# Side-chain swaps in a minibinder against a Novosphingobium VapC toxin

A protein surface that mixes hydrocarbon with charge poses a problem for any partner: nonpolar groups must be covered without stranding charged ones away from water. The site considered here, on a type II toxin-antitoxin system VapC family toxin from Novosphingobium, combined aliphatic and aromatic side chains with aspartates and an arginine. All structures were computer models of target and binder together, and all binding outcomes were predictions drawn from them, not measurements.

Target sequence: MAILIDSSVWIDHFRSPIDAIAGQILAGDVRMHRFVIGELALGSLPDRARFLRFLHALPSIPPSDHEALLAFIGEAALDNKGVGFVDAHLLKACADHGLMLWTHDRRLAEQAERLGLLHTA

Starting 72-residue binder: HIPTKRETKELEKELIKDVRKLLKEKGVSDKRIEQIVKTVRSAHRKVMRRTPKHDKERILELIDLLLFIHSN

Predicted complex (target, then binder):
């Protein structure tokens, strides 16, 4: 099963290594999303140029149409759950593309689990 | 060329030897090295079963990138 890794997992990896990231990438199971790259680019990236090239080389899921995202938010009852706009895009990307979401954010993980989209590491 | 079962095992052994060498050079503890090796071996076997492709240099570069991030 392919997985989408969110910013919280990447940030935790920068702080303390997560072997499973390398393992999943080597297995060809990781997908990227341009909004995750955007969130990481706003923060402090180690070896910024090299790391950004690496992230852009991962297979990427395109963002959903805005109106389709708004419909998904309503259909999935994501309002007032403590998840953000990028989080909603990641959940919809997982639902549309048969991916599981890997996140360390508790509120996002709760919604991913409820929707049957949570990757368990 | 699709490697045979024997060739696949030899490629795996060579990869794991070089992964251990890289990690030891980076100062990684023996216990931690074996955890990483287990992960790498499992992932490599999965790739070789699905779409047999061995790229040791890219695997080492990935490990180096991710390990270097944690060394700083």
């Amino acid at each position: 099963m392919a997985i989408l890794i969110d910013s919280s997992v990447w940030i935790d990896h920068f702080r303390s290594p997560i072997d499973a990231i390398a393992g999943q990438i080597l297995a060809g199971d990781v997908r990227m999303h341009r909004f995750v790259i955007g969130e990481l680019a706003l923060g402090s990236l180690p070896d910024r140029a090299r790391f950004l090239r690496f992230l852009h080389a991962l297979p990427s899921i395109p963002p959903s149409d805005h109106e389709a995202l708004l419909a998904f938010i309503g259909e999935a009852a994501l309002d007032n759950k403590g998840v953000g706009f990028v989080d909603a895009h990641l959940l919809k990307a997982c639902a549309d593309h048969g991916l599981m979401l890997w996140t360390h954010d508790r509120r996002l993980a709760e919604q991913a689990e409820r929707l049957g989209l949570l990757h368990t590491a | 060329h699709i490697p045979t079962k024997r060739e696949t095992k030899e490629l795996e052994k060579e990869l794991i030897k070089d992964v251990r060498k890289l990690l030891k050079e980076k100062g990684v503890s023996d216990k931690r090295i074996e955890q990483i090796v287990k992960t790498v071996r499992s992932a490599h076997r999965k790739v070789m079963r699905r779409t047999p492709k061995h790229d040791k240099e890219r695997i080492l570069e990935l490990i180096d990138l991710l390990l270097f991030i944690h060394s700083n």

The binder met the target through its second and third helices and its C-terminal loop. Each mutant was built on, and compared with, the best design so far, called the incumbent.

## The face of helix 2

The swap I36E was predicted to bind far worse. Binder I36, in helix 2, had grazed target D19, and the mutant could not be placed reliably on the target. Bringing one carboxylate near another may have caused repulsion.

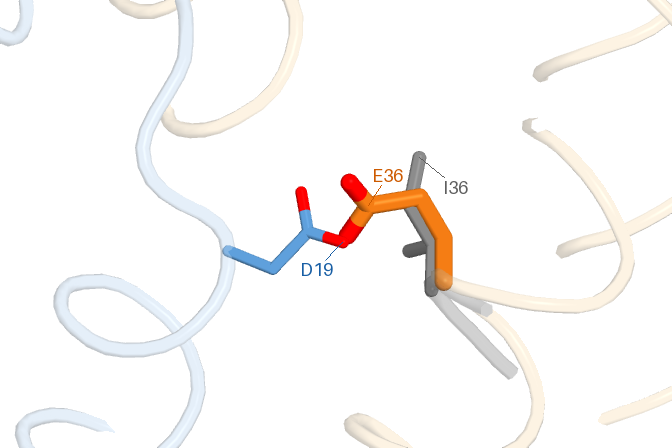
I36E near target D19, with the mutant laid onto the earlier pose; in close-ups the old side chain is gray, the new one orange and target residues blue. These views use one predicted model apiece and draw its polar contacts as dashes; only those that persist from model to model count as bonds in the text.

T39V/L67W was expected to hurt. Binder T39, in helix 2, had brushed target D19 and G23, while L67, in helix 3, had no lasting contact. The mutant's position was uncertain, so neither swap could be singled out.

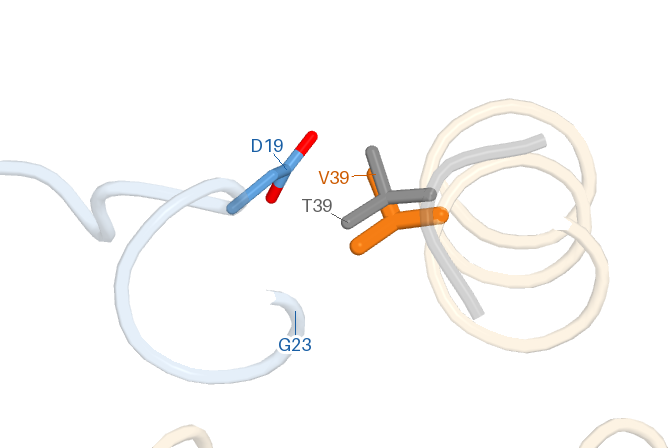
T39V with target D19 and G23.

With V40Y/A43F, the modelled interaction became much weaker. In helix 2, binder V40 had rested against target L26, and A43 against G23 and L26. No dependable arrangement emerged, perhaps because two aromatic rings could not fit where small side chains had let the helices approach closely.

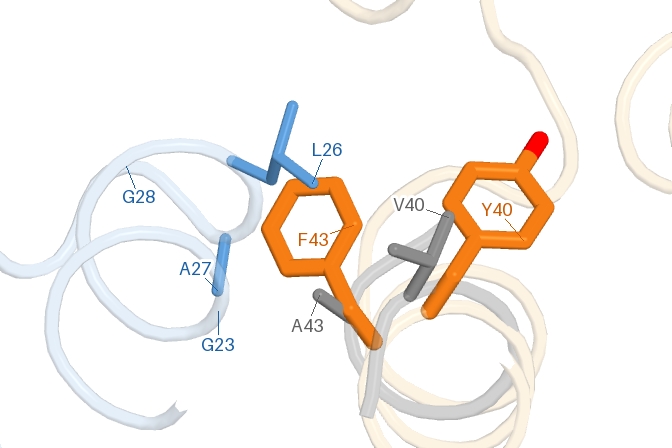
V40Y/A43F laid onto the earlier pose, with target G23, L26, A27 and G28.

I36M/A43I was also predicted to bind far worse, and its placement was unresolved. Both swaps were nonpolar, but the branched isoleucine needed more room than alanine against target G23 and L26. Crowding was plausible, although the methionine near target D19 could have contributed.

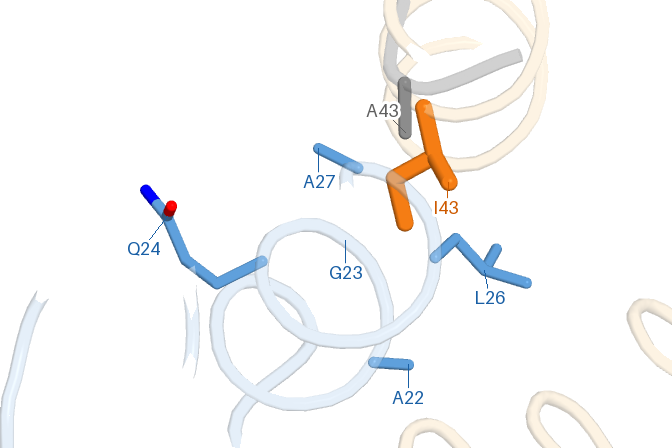
A43I laid onto the earlier pose, with target A22, G23, Q24, L26 and A27.

T39V/D64E made the modelled interaction much stronger and became the incumbent. Binder V39, with a methyl in place of threonine's hydroxyl, lightly touched target A22 as well as D19 and G23. In helix 3, D64 had formed a salt bridge with target R50, whereas E64 had no persistent partner. Contact with target I25 passed from binder L62 to L66.

The binder's tail also sat differently: F68 now lay against target H13, F14, P17 and P46, I69 had disengaged, and L67 reached A22. This resettling may have mattered more than the lost salt bridge, but neither swap was tested alone.

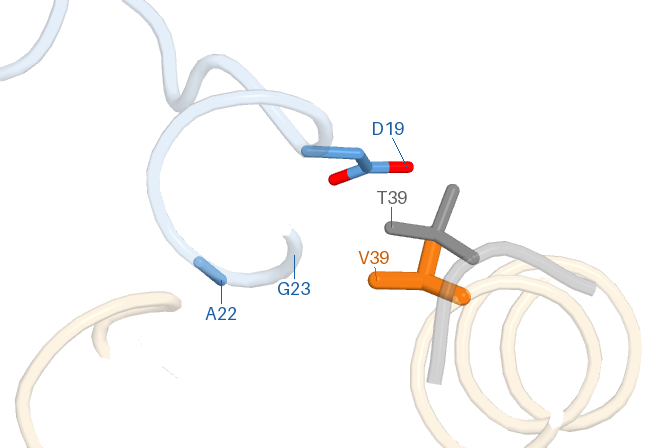
T39V with target D19, A22 and G23.

## Helix 3 and the C-terminal loop

E61R/F68Y was expected to hurt considerably. Binder E61, in helix 3, had been in slight contact with target R50, and R61 made no lasting contact. In the loop, Y68 gave up the phenylalanine's hold on target H13, F14, P17 and P46 and only skimmed D47. Binder L62 regained target I25, but L67 lost A22. A hydroxyl may have been unwelcome in that largely nonpolar patch, and the new arginine may have been repelled by target R50.

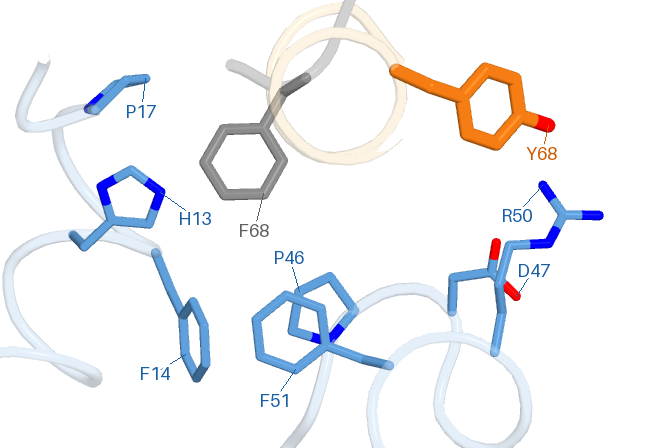
F68Y with target H13, F14, P17, P46, D47, R50 and F51.

## Helix 2 and its neighbours along the target helix

A43S alone was predicted to bind far worse. In the incumbent, binder A43 nestled against target G23, L26 and A27; with serine, the complex could not be modelled with confidence. So small an addition suggested a tight, nonpolar spot with little to offer a hydroxyl.

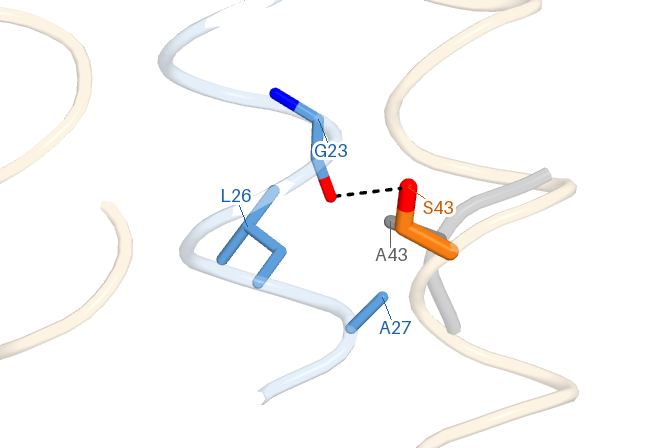
A43S with target G23, L26 and A27.

For Q35F/A43L, the modelled interaction was much weaker. Binder Q35, in helix 2, had only grazed target D19, while leucine added bulk at the close approach to G23, L26 and A27. The mutant found no reliable placement. Every replacement of A43 had been larger or more polar, consistent with room for little more than a methyl, although only serine was tested in isolation.

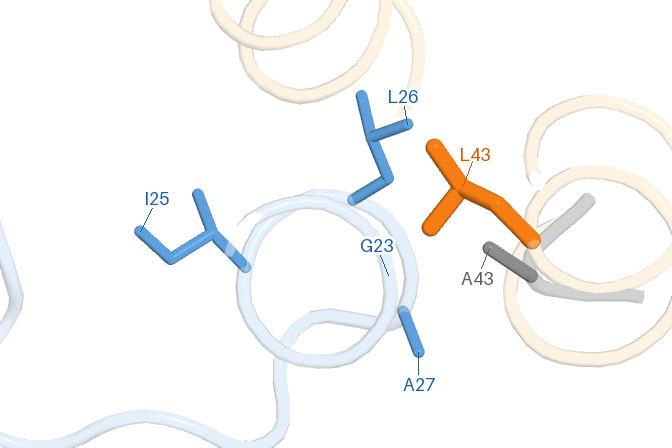
A43L laid onto the earlier pose, with target G23, I25, L26 and A27.

V40A/R58Y was expected to hurt badly. Binder V40 now had only light contact with target L26, as did R58, in helix 3, with F54. The mutant's docking was uncertain, and these marginal contacts did not explain so large a loss.

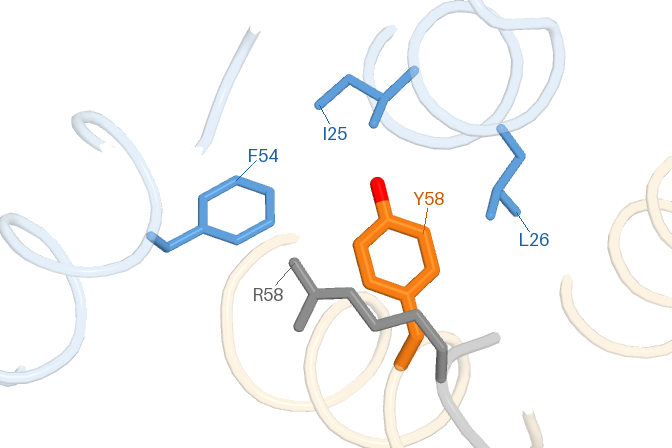
R58Y with target I25, L26 and F54.

K46R/L67A was predicted to bind far worse, again without a trustworthy model of the complex. Binder K46, in helix 2, had lain along target A27 and formed a salt bridge with D29, while L67 had covered A22. Arginine kept the charge but changed its shape, and alanine removed most of a nonpolar side chain. Either could have been responsible.

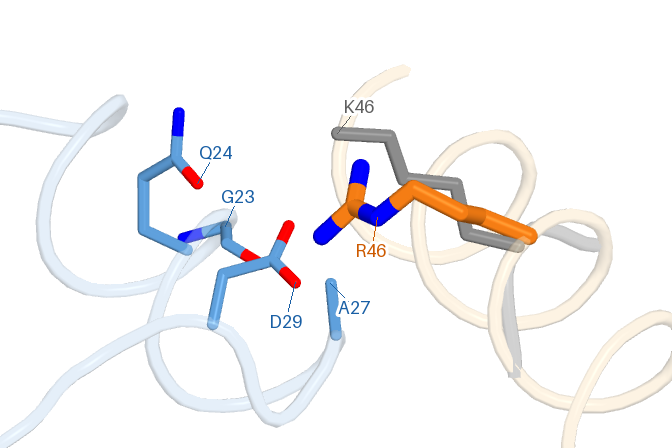
K46R laid onto the earlier pose, with target G23, Q24, A27 and D29.

## Helix 3 and the loop along the aromatic patch

I59W/I69P was expected to help, and this mutant became the incumbent. In helix 3, binder W59 kept the isoleucine's contact with target L26. In the loop, where I69 had lacked a stable partner, P69 settled against target P17, P46 and F51. Proline's compact ring may have suited those ring-shaped side chains while stiffening the loop, but the gain belonged to the pair of swaps.

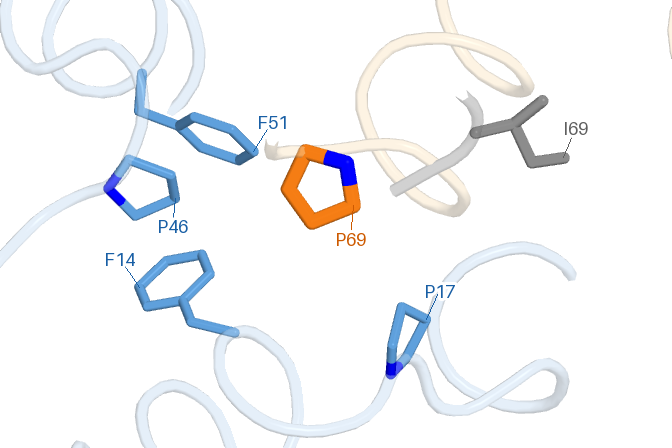
I69P with target F14, P17, P46 and F51, the old binder laid onto the new pose.

The modelled interaction weakened sharply with D30P/L65D. Binder position 30, in helix 2, had no lasting target contact before or after. In helix 3, L65 had lain against target R50, F51 and F54, whereas D65 made only a salt bridge with R50. An exposed ion pair was probably poor compensation for uncovering two phenylalanines, though proline may also have disturbed helix 2.

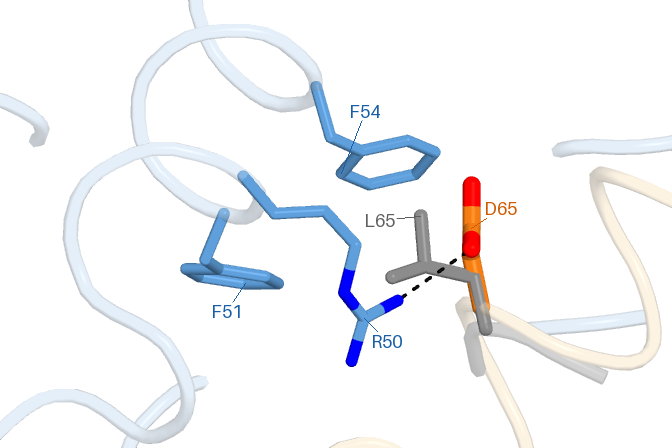
L65D with target R50, F51 and F54.

L65I/L67E was predicted to bind far worse. Binder I65 kept target F51 and F54 but lost R50, and E67 left A22 and merely brushed P17. Binder R32 gained a hydrogen bond to the backbone of target P17, and the backbone of F68 gained one to target R50. However, binder R50 lost its hydrogen bond to the backbone of target A27, and P69 lost F51. Altered branching at position 65 and an acid near target D19 could each have unsettled the fit.

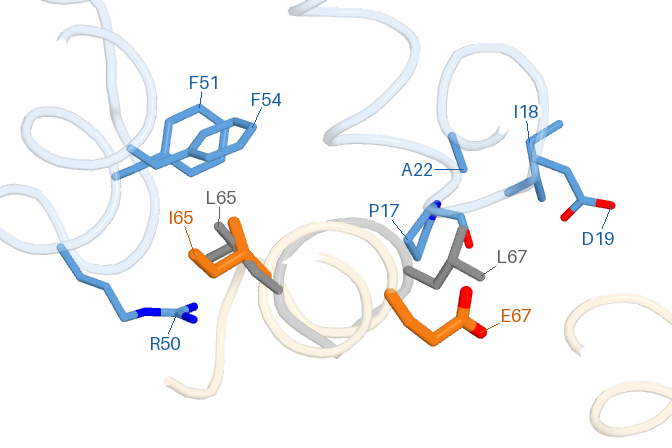
L65I/L67E with target P17, I18, D19, A22, R50, F51 and F54.

L67W on its own strengthened the modelled interaction and was carried forward. Binder L67 had covered only target A22; W67 kept that contact, reached L26 and formed a hydrogen bond with D19. Binder L66 also gained contact with target L26. Indole, a broad nonpolar ring bearing an NH donor, appeared well matched to this border between hydrocarbon and acid. The same swap had been expected to hurt when paired with T39V in the starting design, so its value apparently depended on the surrounding sequence.

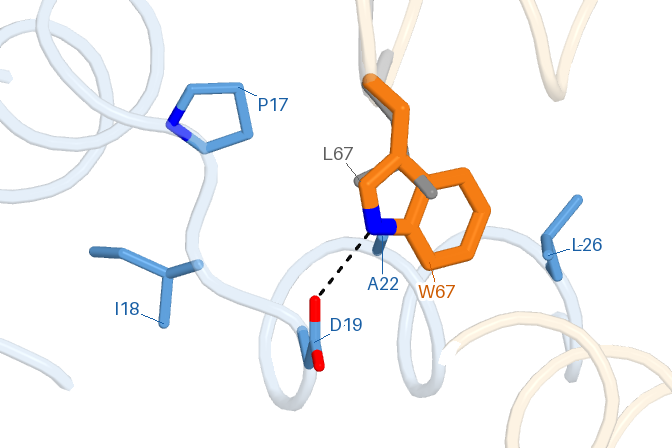
L67W with target P17, I18, D19, A22 and L26.

## The acidic edge and the adjoining nonpolar surface

V39R/L62Y was expected to hurt. Binder V39 had skimmed target D19 and G23; R39 lay against D19 and A20 without forming a salt bridge. In helix 3, L62 had bridged target L26 and F54, but Y62 retained only F54. Binder E64 gained a salt bridge with target R50, which may not have made up for the lost nonpolar contact.

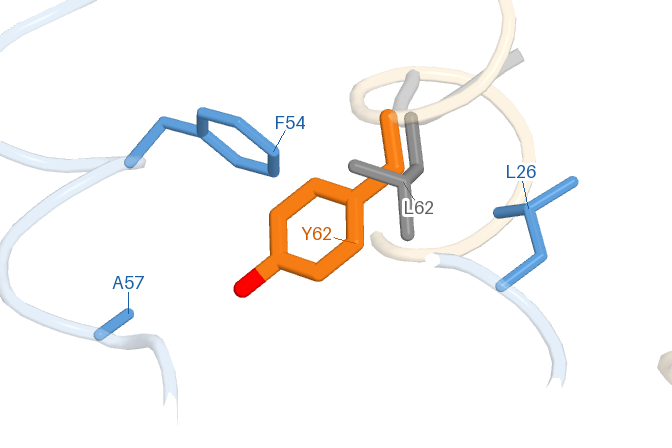
L62Y with target L26, F54 and A57.

R32E/F68M was predicted to bind worse. Binder R32, in helix 2, had formed a salt bridge with target D19, and E32 had no steady partner. Binder F68 by then only grazed target R50, and M68 made no lasting contact. The charge reversal seemed the likelier cause, although it was not isolated.

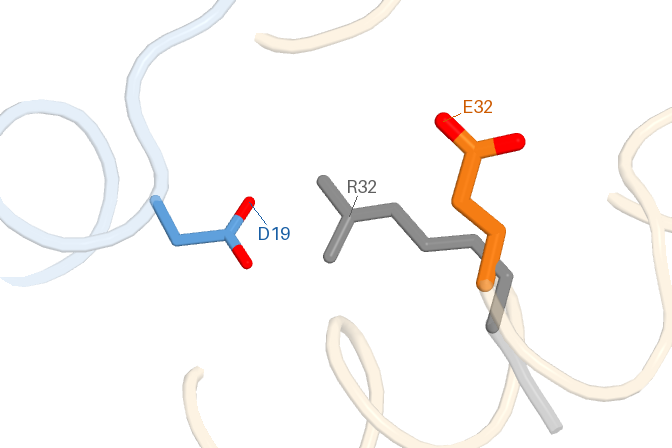
R32E with target D19.

With R32Y/L66V, the modelled interaction became much weaker. Binder Y32 lay against target D19 and hydrogen-bonded to it, but the ion pair was gone. In helix 3, V66 kept the backbone hydrogen bond to target H13 and the contacts with A22 and I25, yet no longer reached L26 and F54 as leucine had. Both the missing charge and the shorter side chain could have contributed.

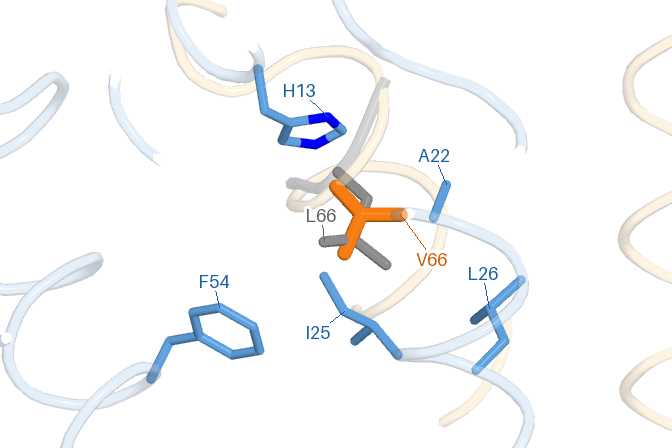
L66V with target H13, A22, I25, L26 and F54.

## The resulting interface

The best design carried T39V/I59W/D64E/L67W/I69P. It was predicted to bind far better than the start, and its interface was modelled with confidence.

Final binder sequence: HIPTKRETKELEKELIKDVRKLLKEKGVSDKRIEQIVKVVRSAHRKVMRRTPKHDKERWLELIELLWFPHSN

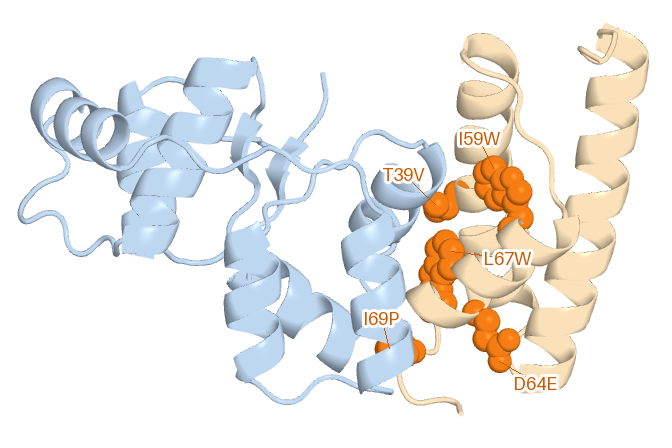
The whole final complex, with the target pale blue, the binder pale orange and side chains that differ from the start as orange spheres.

The predictions favored a continuous nonpolar centre. Binder W59, L62, I63, L66 and W67 surrounded target L26, while leucines at 62, 65 and 66 met F54 and its neighbours. Binder A43 and V47 lay against target A27, with alanine preferred at 43 over everything tried. In the loop, P69 covered target F14, P17, P46 and F51, and H70 hydrogen-bonded to the backbone of F14.

At the rim, the models favored positive charge opposite the target's aspartates: binder R32 against D19, and binder K46 and R50 against D29. Tryptophan at 67 joined rim and centre by engaging both D19 and nonpolar surface. A salt bridge to target R50 appeared dispensable.

The predictions argued against bulk or a hydroxyl at binder position 43 and against acids near target D19. They also disfavored shortening, rebranching or adding polarity to the leucines at 62, 65 and 66, although that evidence came from paired swaps.